# Reading an antibody interface on a HigA antitoxin

The target is a HigA family addiction module antitoxin, and the surface our antibody Fv covers spans several helices and their adjoining loops. The heavy chain mainly faces a glutamate-rich helical stretch and a small hydrophobic patch. The light chain reaches across to a neighboring surface bearing glutamine, arginine and tyrosine.

Target sequence: MTTTGAEGLGGMRVPKDREPTHPGEMLKEEFLVPLGITQREFAERIGVSYVRLNELVNGRRGVTPSTALRLARALGTSSEFWLRGQMVWDLYRALHDEREARALERIRPIAG

Starting antibody: VH: QITLKESGPTLVKPTQTLTLTCTVSGFSLWHSSVHWIRQPPGKALEWLGVIFRLGKPVYNAAFMSRLTITKDNSKNQVVLTMNNMDPVDTATYYCARSRFGINGLDYWGQGTLVTVSS VL: DIQMTQSPSSLSASVGDRVTITCKASQDIYNLLAWYQQKPGKAPKLLIYDATTRFTGVPDRFSGSGYGTDFTFTISSLQPEDIATYFCQQLDKPPFTFGQGTKLEIK

A model of the two together, with the target as the first chain:
């Protein structure tokens, strides 16, 4: 999976209509389960608590820069892969939060 | 209403290839994963594999040499192919859904009995 | 492979009884365990996921507990419609194995 595989016109894309893949879901379904690695085994390998990893893979916790570096080292990805996934997830949720959407509509651009 | 339905042949001869199609409704394969499970008559459930929403299949190693799971999200179909069938493969075959954040198979198809005999 | 061992394999109880079924994993699976009900000739139905969380629409007489390797499924007051075989399943690592089942009958 790539966030840039589709022909985009710029930087990171945030889908309007489709919920993006949470980085925890990505971790579980594209890496841990196919590799046959339990959550406990992986938590030990990257030096985080079992509970913390479980919360990540179930979408109750996000990827921090520290976790992204640990994932990258263990899985052979860039740390940016994980942080971009988290950014897209967070922006999508913020854009679809009714209270946030109302607040954003009230912000006026700075006139020159 | 969420449904899954298995379809395909109910009788297969030894050495033949079984192809079963799971047709889903009421949810999107873009957002859900589908597992295949079988149950020999009077016996325990046996997990065969999963195809995740992003398309990666994972198989039970015991079947990996003869098992393929594919899907077509636009057709709402997940396909199981199992080569070199043997009478011991006689079982009811189910497809079932899983979703991110729920660690369980929340909806199952009705199952289809596949008999392997001469 | 992670083995899931259920006990008992069969059980007879009276309406109103408290019924307990156990499931033991061969290694630590945290809370990654589901419980299913399967009536004769029917597909399984999910009752409990994440060891303790009741699935939507499941009556509150059904509950689950446990963490690590030892898990318990309880029916607090058995009803006639609860005649079924009950299975656990681990969802920590593939193959996502099932217990052998517990057949529950009413006396």
């Amino acid at each position: 999976m790539t966030t840039t595989g589709a022909e985009g016109l710029g930087g990171m894309r945030v889908p309007k209509d489709r919920e993006p893949t949470h980085p925890g879901e990505m971790l579980k379904e594209e890496f841990l389960v196919p590799l046959g690695i339990t959550q406990r085994e992986f938590a030990e390998r990257i030096g985080v608590s079992y509970v913390r990893l479980n919360e990540l893979v179930n979408g109750r916790r996000g990827v921090t820069p520290s976790t992204a570096l640990r994932l990258a080292r263990a899985l052979g990805t860039s740390s940016e892969f994980w942080l971009r996934g988290q950014m897209v997830w967070d922006l999508y949720r913020a854009l679809h939060d009714e209270r946030e959407a109302r607040a954003l509509e009230r912000i006026r651009p700075i006139a020159g | 209403q969420i449904t899954l339905k298995e379809s395909g042949p109910t009788l297969v001869k030894p050495t033949q290839t079984l192809t079963l199609t799971c047709t889903v409704s009421g949810f999107s394969l873009w957002h859900s994963s589908v597992h295949w499970i079988r149950q020999p008559p009077g016996k325990a459930l046996e997990w065969l594999g999963v195809i995740f929403r992003l398309g990666k299949p994972v198989y039970n190693a015991a079947f990996m040499s003869r098992l393929t799971i594919t899907k077509d999200n636009s057709k709402n179909q997940v396909v199981l192919t199992m080569n070199n069938m043997d009478p011991v493969d006689t079982a009811t075959y189910y497809c079932a859904r899983s979703r991110f954040g729920i660690n369980g198979l929340d909806y199952w198809g009705q199952g289809t009995l596949v008999t392997v005999s001469s | 492979d992670i083995q899931m061992t259920q006990s008992p394999s069969s059980l007879s109880a009276s309406v109103g009884d408290r019924v307990t079924i156990t499931c033991k994993a061969s290694q630590d699976i945290y809370n990654l365990l589901a419980w299913y009900q399967q009536k004769p000739g029917k597909a399984p139905k999910l009752l409990i996921y994440d060891a303790t969380t009741r699935f939507t629409g499941v009556p509150d007489r059904f509950s689950g507990s446990g963490y690590g390797t030892d898990f318990t499924f309880t029916i607090s007051s058995l009803q006639p419609e609860d005649i079924a075989t009950y299975f656990c399943q681990q969802l920590d690592k593939p193959p996502f194995t099932f217990g052998q089942g517990t057949k529950l009958e009413i006396k």

All structures and binding outcomes here are computed predictions, not experimental measurements. Numbering runs sequentially along each chain, and antibody residues are labelled heavy or light. Each variant is compared with the parent sequence, the best design so far, which only an improvement replaces.

## Heavy CDR3 and the neighboring light loops

Consider heavy G101R with heavy N103L. Does the pair raise, lower, or preserve predicted binding?

Result: It lowers it sharply. In the parent, heavy G101 grazes target N58, while heavy N103 hydrogen-bonds to target K28 and N58. The variant has no reliable modelled pose. Leucine cannot make those side-chain bonds, and arginine may crowd the space glycine leaves, so either edit could be responsible.

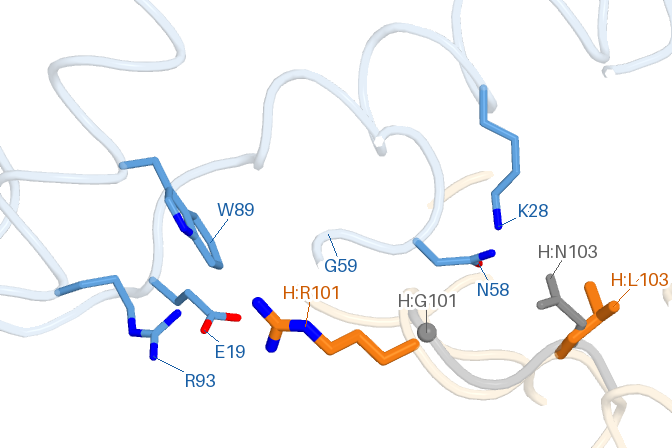
Heavy G101R and N103L near target K28, N58 and G59, with old side chains gray, new ones orange and target residues blue. Dashes in these pictures mark polar contacts in a single prediction; the text counts only contacts that most of the models share.

Is the variant with heavy G101E, light L32R and light F96W predicted to bind worse than the parent sequence?

Result: Yes, far worse. Heavy G101 brushes target N58, light L32 brushes target Q39 and N54, and light F96 rests on target V33. All three replacements add bulk and two add charge. Crowding is plausible, but the new contacts cannot be placed with confidence.

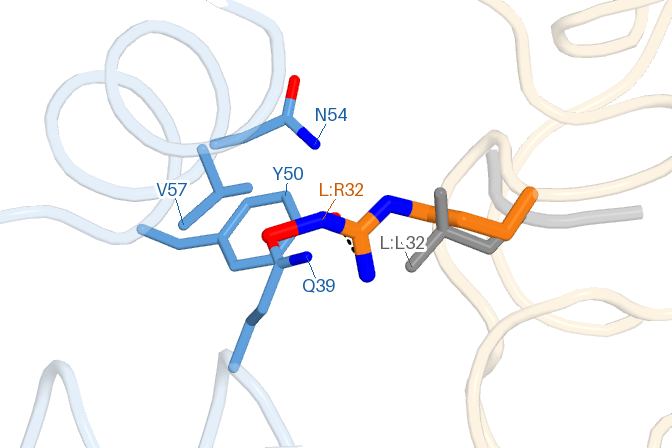
Light L32R near target Q39, Y50, N54 and V57.

Could light N31V with light L32Q cost the binder some of its modelled grip?

Result: No, the predicted grip tightens, and both edits carry forward. Light N31 only skims target N54, and valine there makes no lasting contact. Light Q32 replaces leucine's glancing touch with a hydrogen bond to target Q39. An amide probably suits this polar neighborhood, although the two edits are not tested separately.

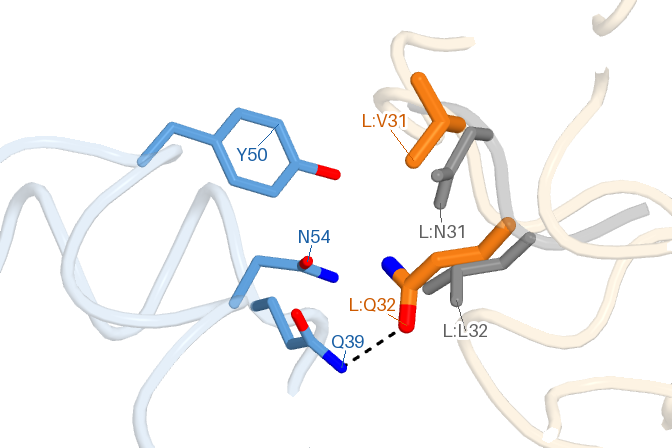
Light L32Q and N31V near target Q39, Y50 and N54.

## The heavy loops along the acidic helix

Tighter or looser predicted binding after heavy R53K and V58I?

Result: Neither, really, so the parent stays. Heavy K53 keeps the salt bridge to target E25 and leans against target T21, where arginine makes a hydrogen bond. Heavy I58 covers target V33 and P34 as valine does. Conserving charge and hydrophobicity appears sufficient, even though light D92 loses its bond to the target Q39 backbone.

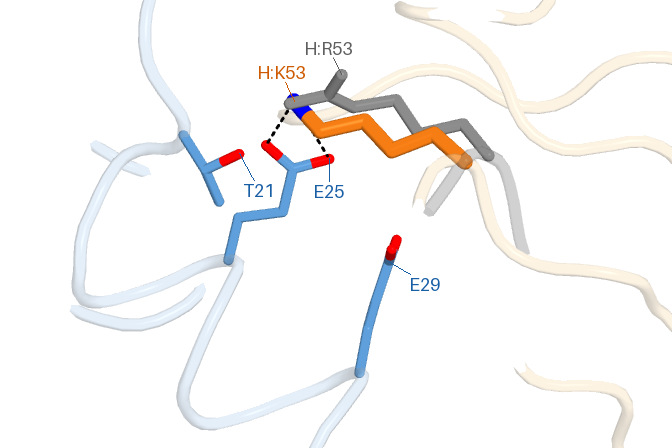
Heavy R53K near target T21, E25 and E29.

True or false: with heavy F52Y and F100N, the antibody is predicted to bind less well than the parent sequence.

Result: True, predicted binding weakens. Heavy Y52 retains phenylalanine's contacts with target E29 and V33. Heavy F100, however, spreads over target H22, G24, E25, N58 and G59, and asparagine keeps only target E25. That shrinking footprint is the likelier cause, despite new bonds from heavy H31 and R53 to the target E19 backbone.

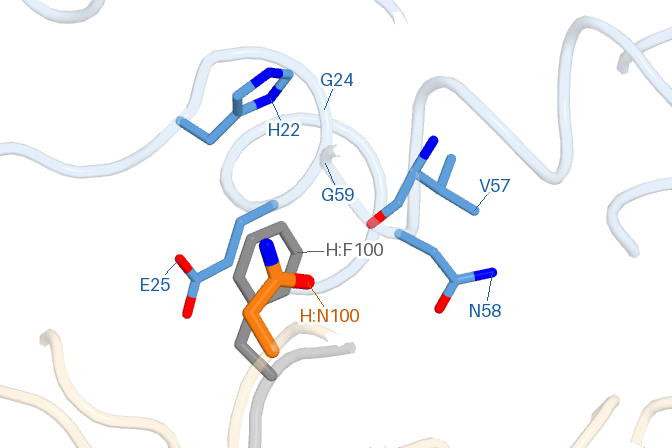
Heavy F100N near target H22, G24, E25 and N58.

Is the heavy R53Y variant a predicted improvement over the parent sequence?

Result: No, it is a large step backward, with no dependable pose. Heavy R53 hydrogen-bonds to target T21 and pairs with the charge of target E25. Tyrosine cannot form that salt bridge. Since lysine is tolerated, positive charge seems to be what matters.

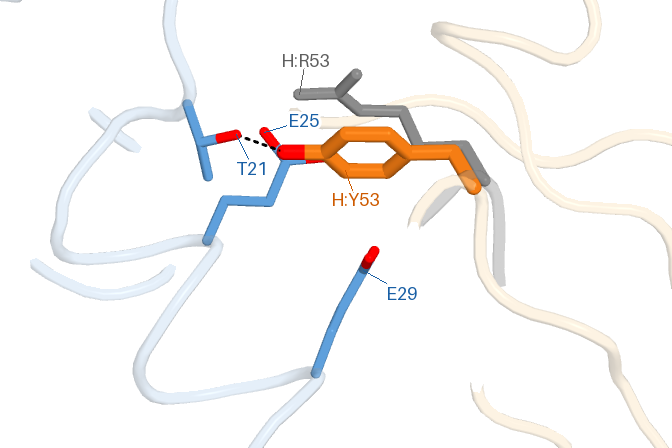
Heavy R53Y near target T21, E25 and E29.

## Aromatic and polar contacts across both chains

Consider light Y30D, Q32K and D92N. Do they raise, lower, or preserve computed binding?

Result: They lower it greatly, and the pose becomes uncertain. In the parent, light Y30 lies across target Y50, V51 and N54. Light Q32 bonds to target Q39, while light D92 touches target T38 and bonds to the target Q39 backbone. Removing a ring while changing three charges leaves several possible culprits.

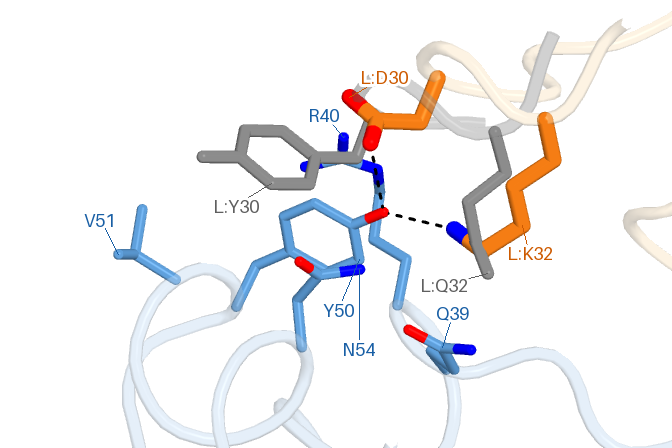
Light Y30D and Q32K near target Q39, R40, Y50 and N54.

Is the heavy F100A variant expected to bind worse than the parent sequence?

Result: Yes, much worse, and no convincing pose remains. Alanine's methyl group is presumably too small to cover the surface from target H22 and E25 to target N58 and G59. This lone edit isolates the ring's importance.

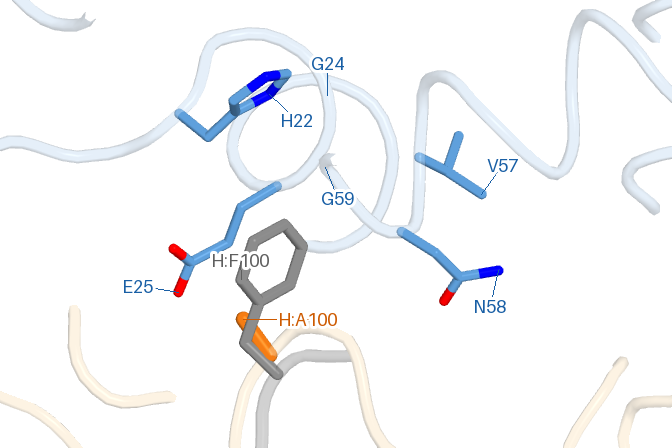
Heavy F100A near target H22, E25, N58 and G59.

Could heavy F52M loosen the binder's predicted grip?

Result: No, the modelled grip stays about as before, and the parent is retained. Methionine meets target E29 and V33 just as phenylalanine does, while the backbones of heavy R53 and L54 gain bonds to target E29. A flexible hydrophobic side chain can apparently stand in for this ring.

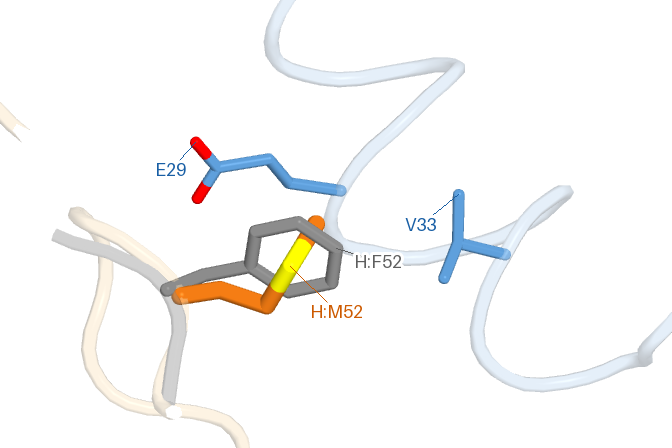
Heavy F52M near target E29 and V33.

Tighter or looser computed binding after heavy F52G, heavy R53L and light D50N?

Result: Far looser, with no trustworthy pose predicted. Glycine removes the side chain resting on target E29 and V33, and leucine removes the charge paired with target E25. Light D50 scarcely reaches target R60, so suspicion falls mainly on the heavy edits.

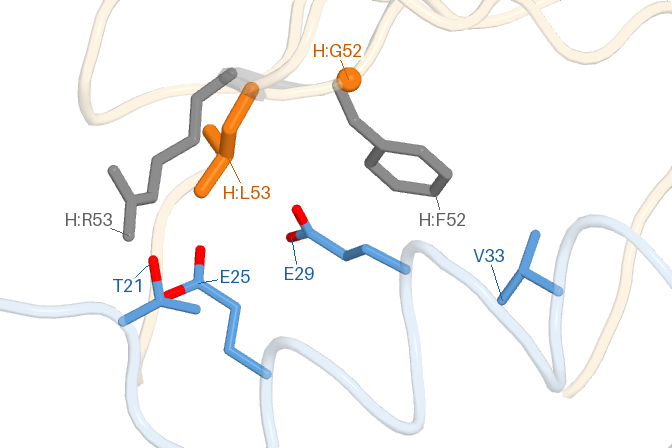
Heavy R53L and F52G, overlaid on the parent's pose, near target T21, E25, E29 and V33.

True or false: heavy F52N, heavy F100N and light P94M leave predicted binding below that of the parent sequence.

Result: True, far below. Heavy F52 and light P94 both contact target V33 in the parent, and heavy F100 covers the patch around target H22. The variant's placement is unresolved. Trading two rings for small amides probably sacrifices packing, and replacing proline may also reshape the light loop.

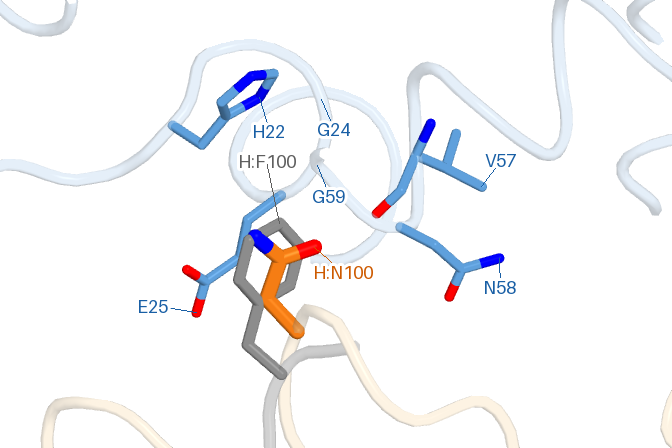
Heavy F100N near target H22, E25, V57 and G59.

Do light Y30R and D92T improve on the parent sequence's predicted binding?

Result: No, they set it back severely, leaving the binding geometry unclear. Arginine replaces the ring lying against target Y50, V51 and N54, while threonine may miss aspartate's bond to the target Q39 backbone. Either change could contribute.

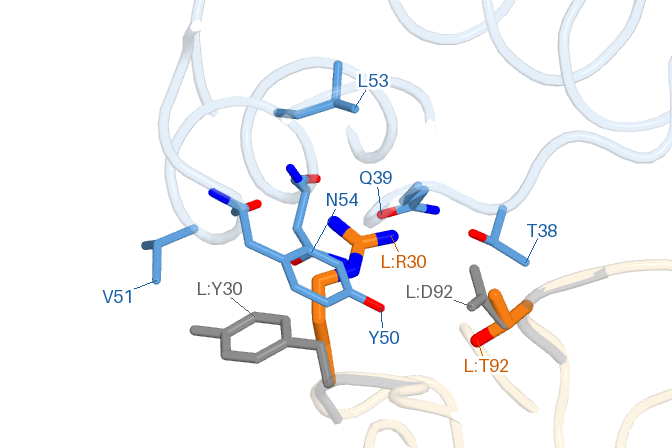
Light Y30R and D92T, overlaid on the parent's pose, near target T38, Q39, Y50 and N54.

Consider heavy L54D with heavy K56I. Does modelled binding rise, fall, or hold?

Result: It falls steeply, and no clear pose emerges. Heavy L54 sits lightly against target T21, M26, E29 and E30. Heavy K56 touches target P34 and forms a salt bridge with target E30. Adding an acid while removing a base likely creates repulsion along this acidic helix.

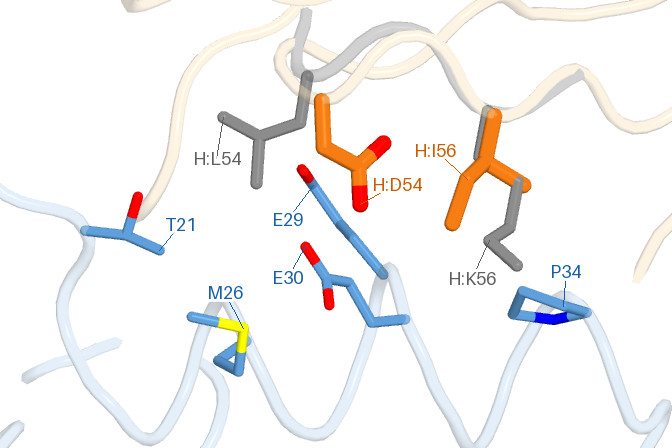
Heavy L54D and K56I near target M26, E29, E30 and P34.

## Light CDR3 and the CDR1 loops

Is light D92N alone predicted to bind worse than the parent sequence?

Result: No, it is predicted to bind better and becomes the parent. Asparagine keeps the contact with target T38 but drops aspartate's bond to the target Q39 backbone. Light Q32 also loses its bond to target Q39, while heavy R53 gains one to the target E19 backbone. These contacts do not readily explain the gain. Notice that the earlier triple variant containing this edit says little about its effect alone.

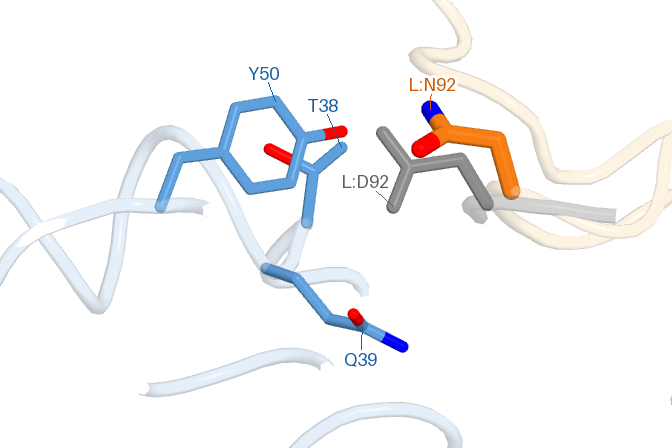
Light D92N near target T38, Q39 and Y50.

Could light Y30S cost the binder some of its computed grip?

Result: Yes, the predicted grip loosens drastically, with no settled pose. Tyrosine spans target Y50, V51 and N54. In this sequence, little serine apparently cannot make up for that lost packing.

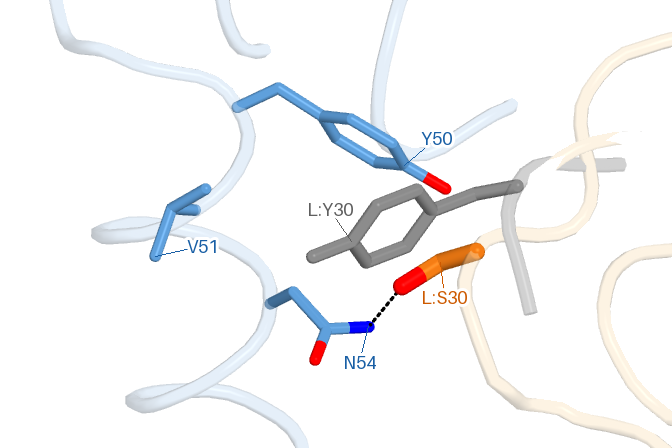
Light Y30S near target Y50, V51 and N54.

Tighter or looser modelled binding after heavy W30T, H31D and N103S?

Result: Looser, by prediction. Heavy W30 and H31 rest against target R18, with the histidine also touching target E19. Their replacements offer target R18 a hydrogen bond and a salt bridge, respectively, but heavy S103 loses asparagine's bonds to target K28 and N58. The new polar contacts seem not to repay the losses.

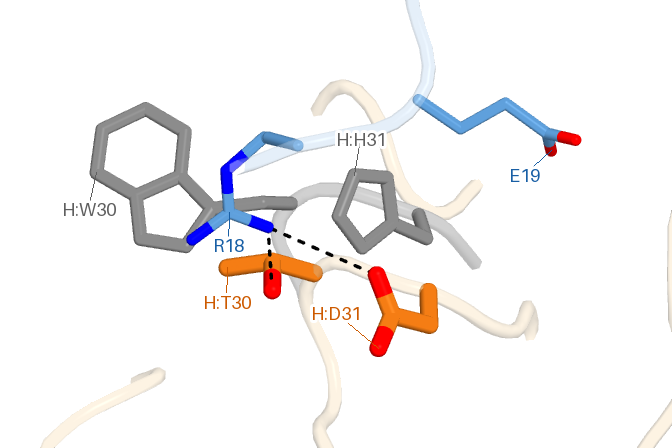
Heavy H31D and W30T near target R18 and E19.

True or false: with heavy P57T, light Y30S and light V31N, the antibody is predicted to bind less well than the parent sequence.

Result: False; predicted binding improves, and all three edits are kept. Light S30 gives up tyrosine's contacts with target V51 and N54, but still touches target Y50 and bonds to target R40. Light N31, restored in place of a noncontacting valine, bonds to target Y50, as does light Q32. Light Y67 gains a bond to target R40, while heavy N103 loses its bond to target N58.

The same serine edit fares badly alone, so context matters. The new polar network may compensate for the missing ring. Heavy position 57 has no lasting target contact before or after, but could contribute through loop shape.

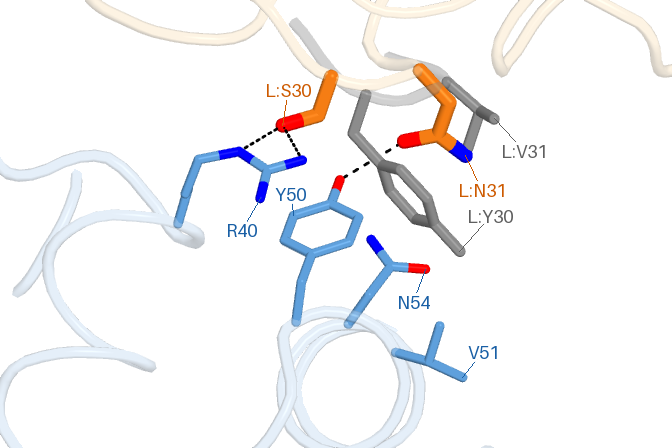
Light Y30S and V31N near target R40, Y50, V51 and N54.

## The whole interface

That variant is the best overall, with a confidently modelled interface and far better predicted binding than the start. It differs from the starting antibody by heavy P57T and light Y30S, L32Q and D92N.

Final antibody: VH: QITLKESGPTLVKPTQTLTLTCTVSGFSLWHSSVHWIRQPPGKALEWLGVIFRLGKTVYNAAFMSRLTITKDNSKNQVVLTMNNMDPVDTATYYCARSRFGINGLDYWGQGTLVTVSS VL: DIQMTQSPSSLSASVGDRVTITCKASQDISNQLAWYQQKPGKAPKLLIYDATTRFTGVPDRFSGSGYGTDFTFTISSLQPEDIATYFCQQLNKPPFTFGQGTKLEIK

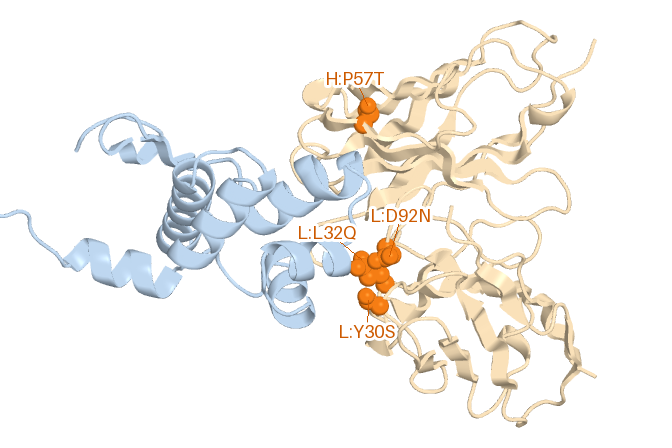
The final complex, with the target pale blue, the binder pale orange and side chains that differ from the start as orange spheres.

So what does this target want? On the heavy chain, the predictions favor the broad ring of heavy F100 and a positive charge at heavy 53 facing target E25. They favor hydrophobic bulk around target V33, with phenylalanine or methionine at heavy 52 and valine or isoleucine at heavy 58. Combined edits suggest, less firmly, keeping heavy L54, K56, G101 and N103.

On the light chain, the predictions favor neutral amides at light 32 and 92. Light 30 needs either tyrosine against target Y50 or serine accompanied by light N31 and heavy T57. They argue against shrinking heavy F100, making heavy CDR2 more negative beside the target's glutamates, or removing the light Y30 ring without supporting changes.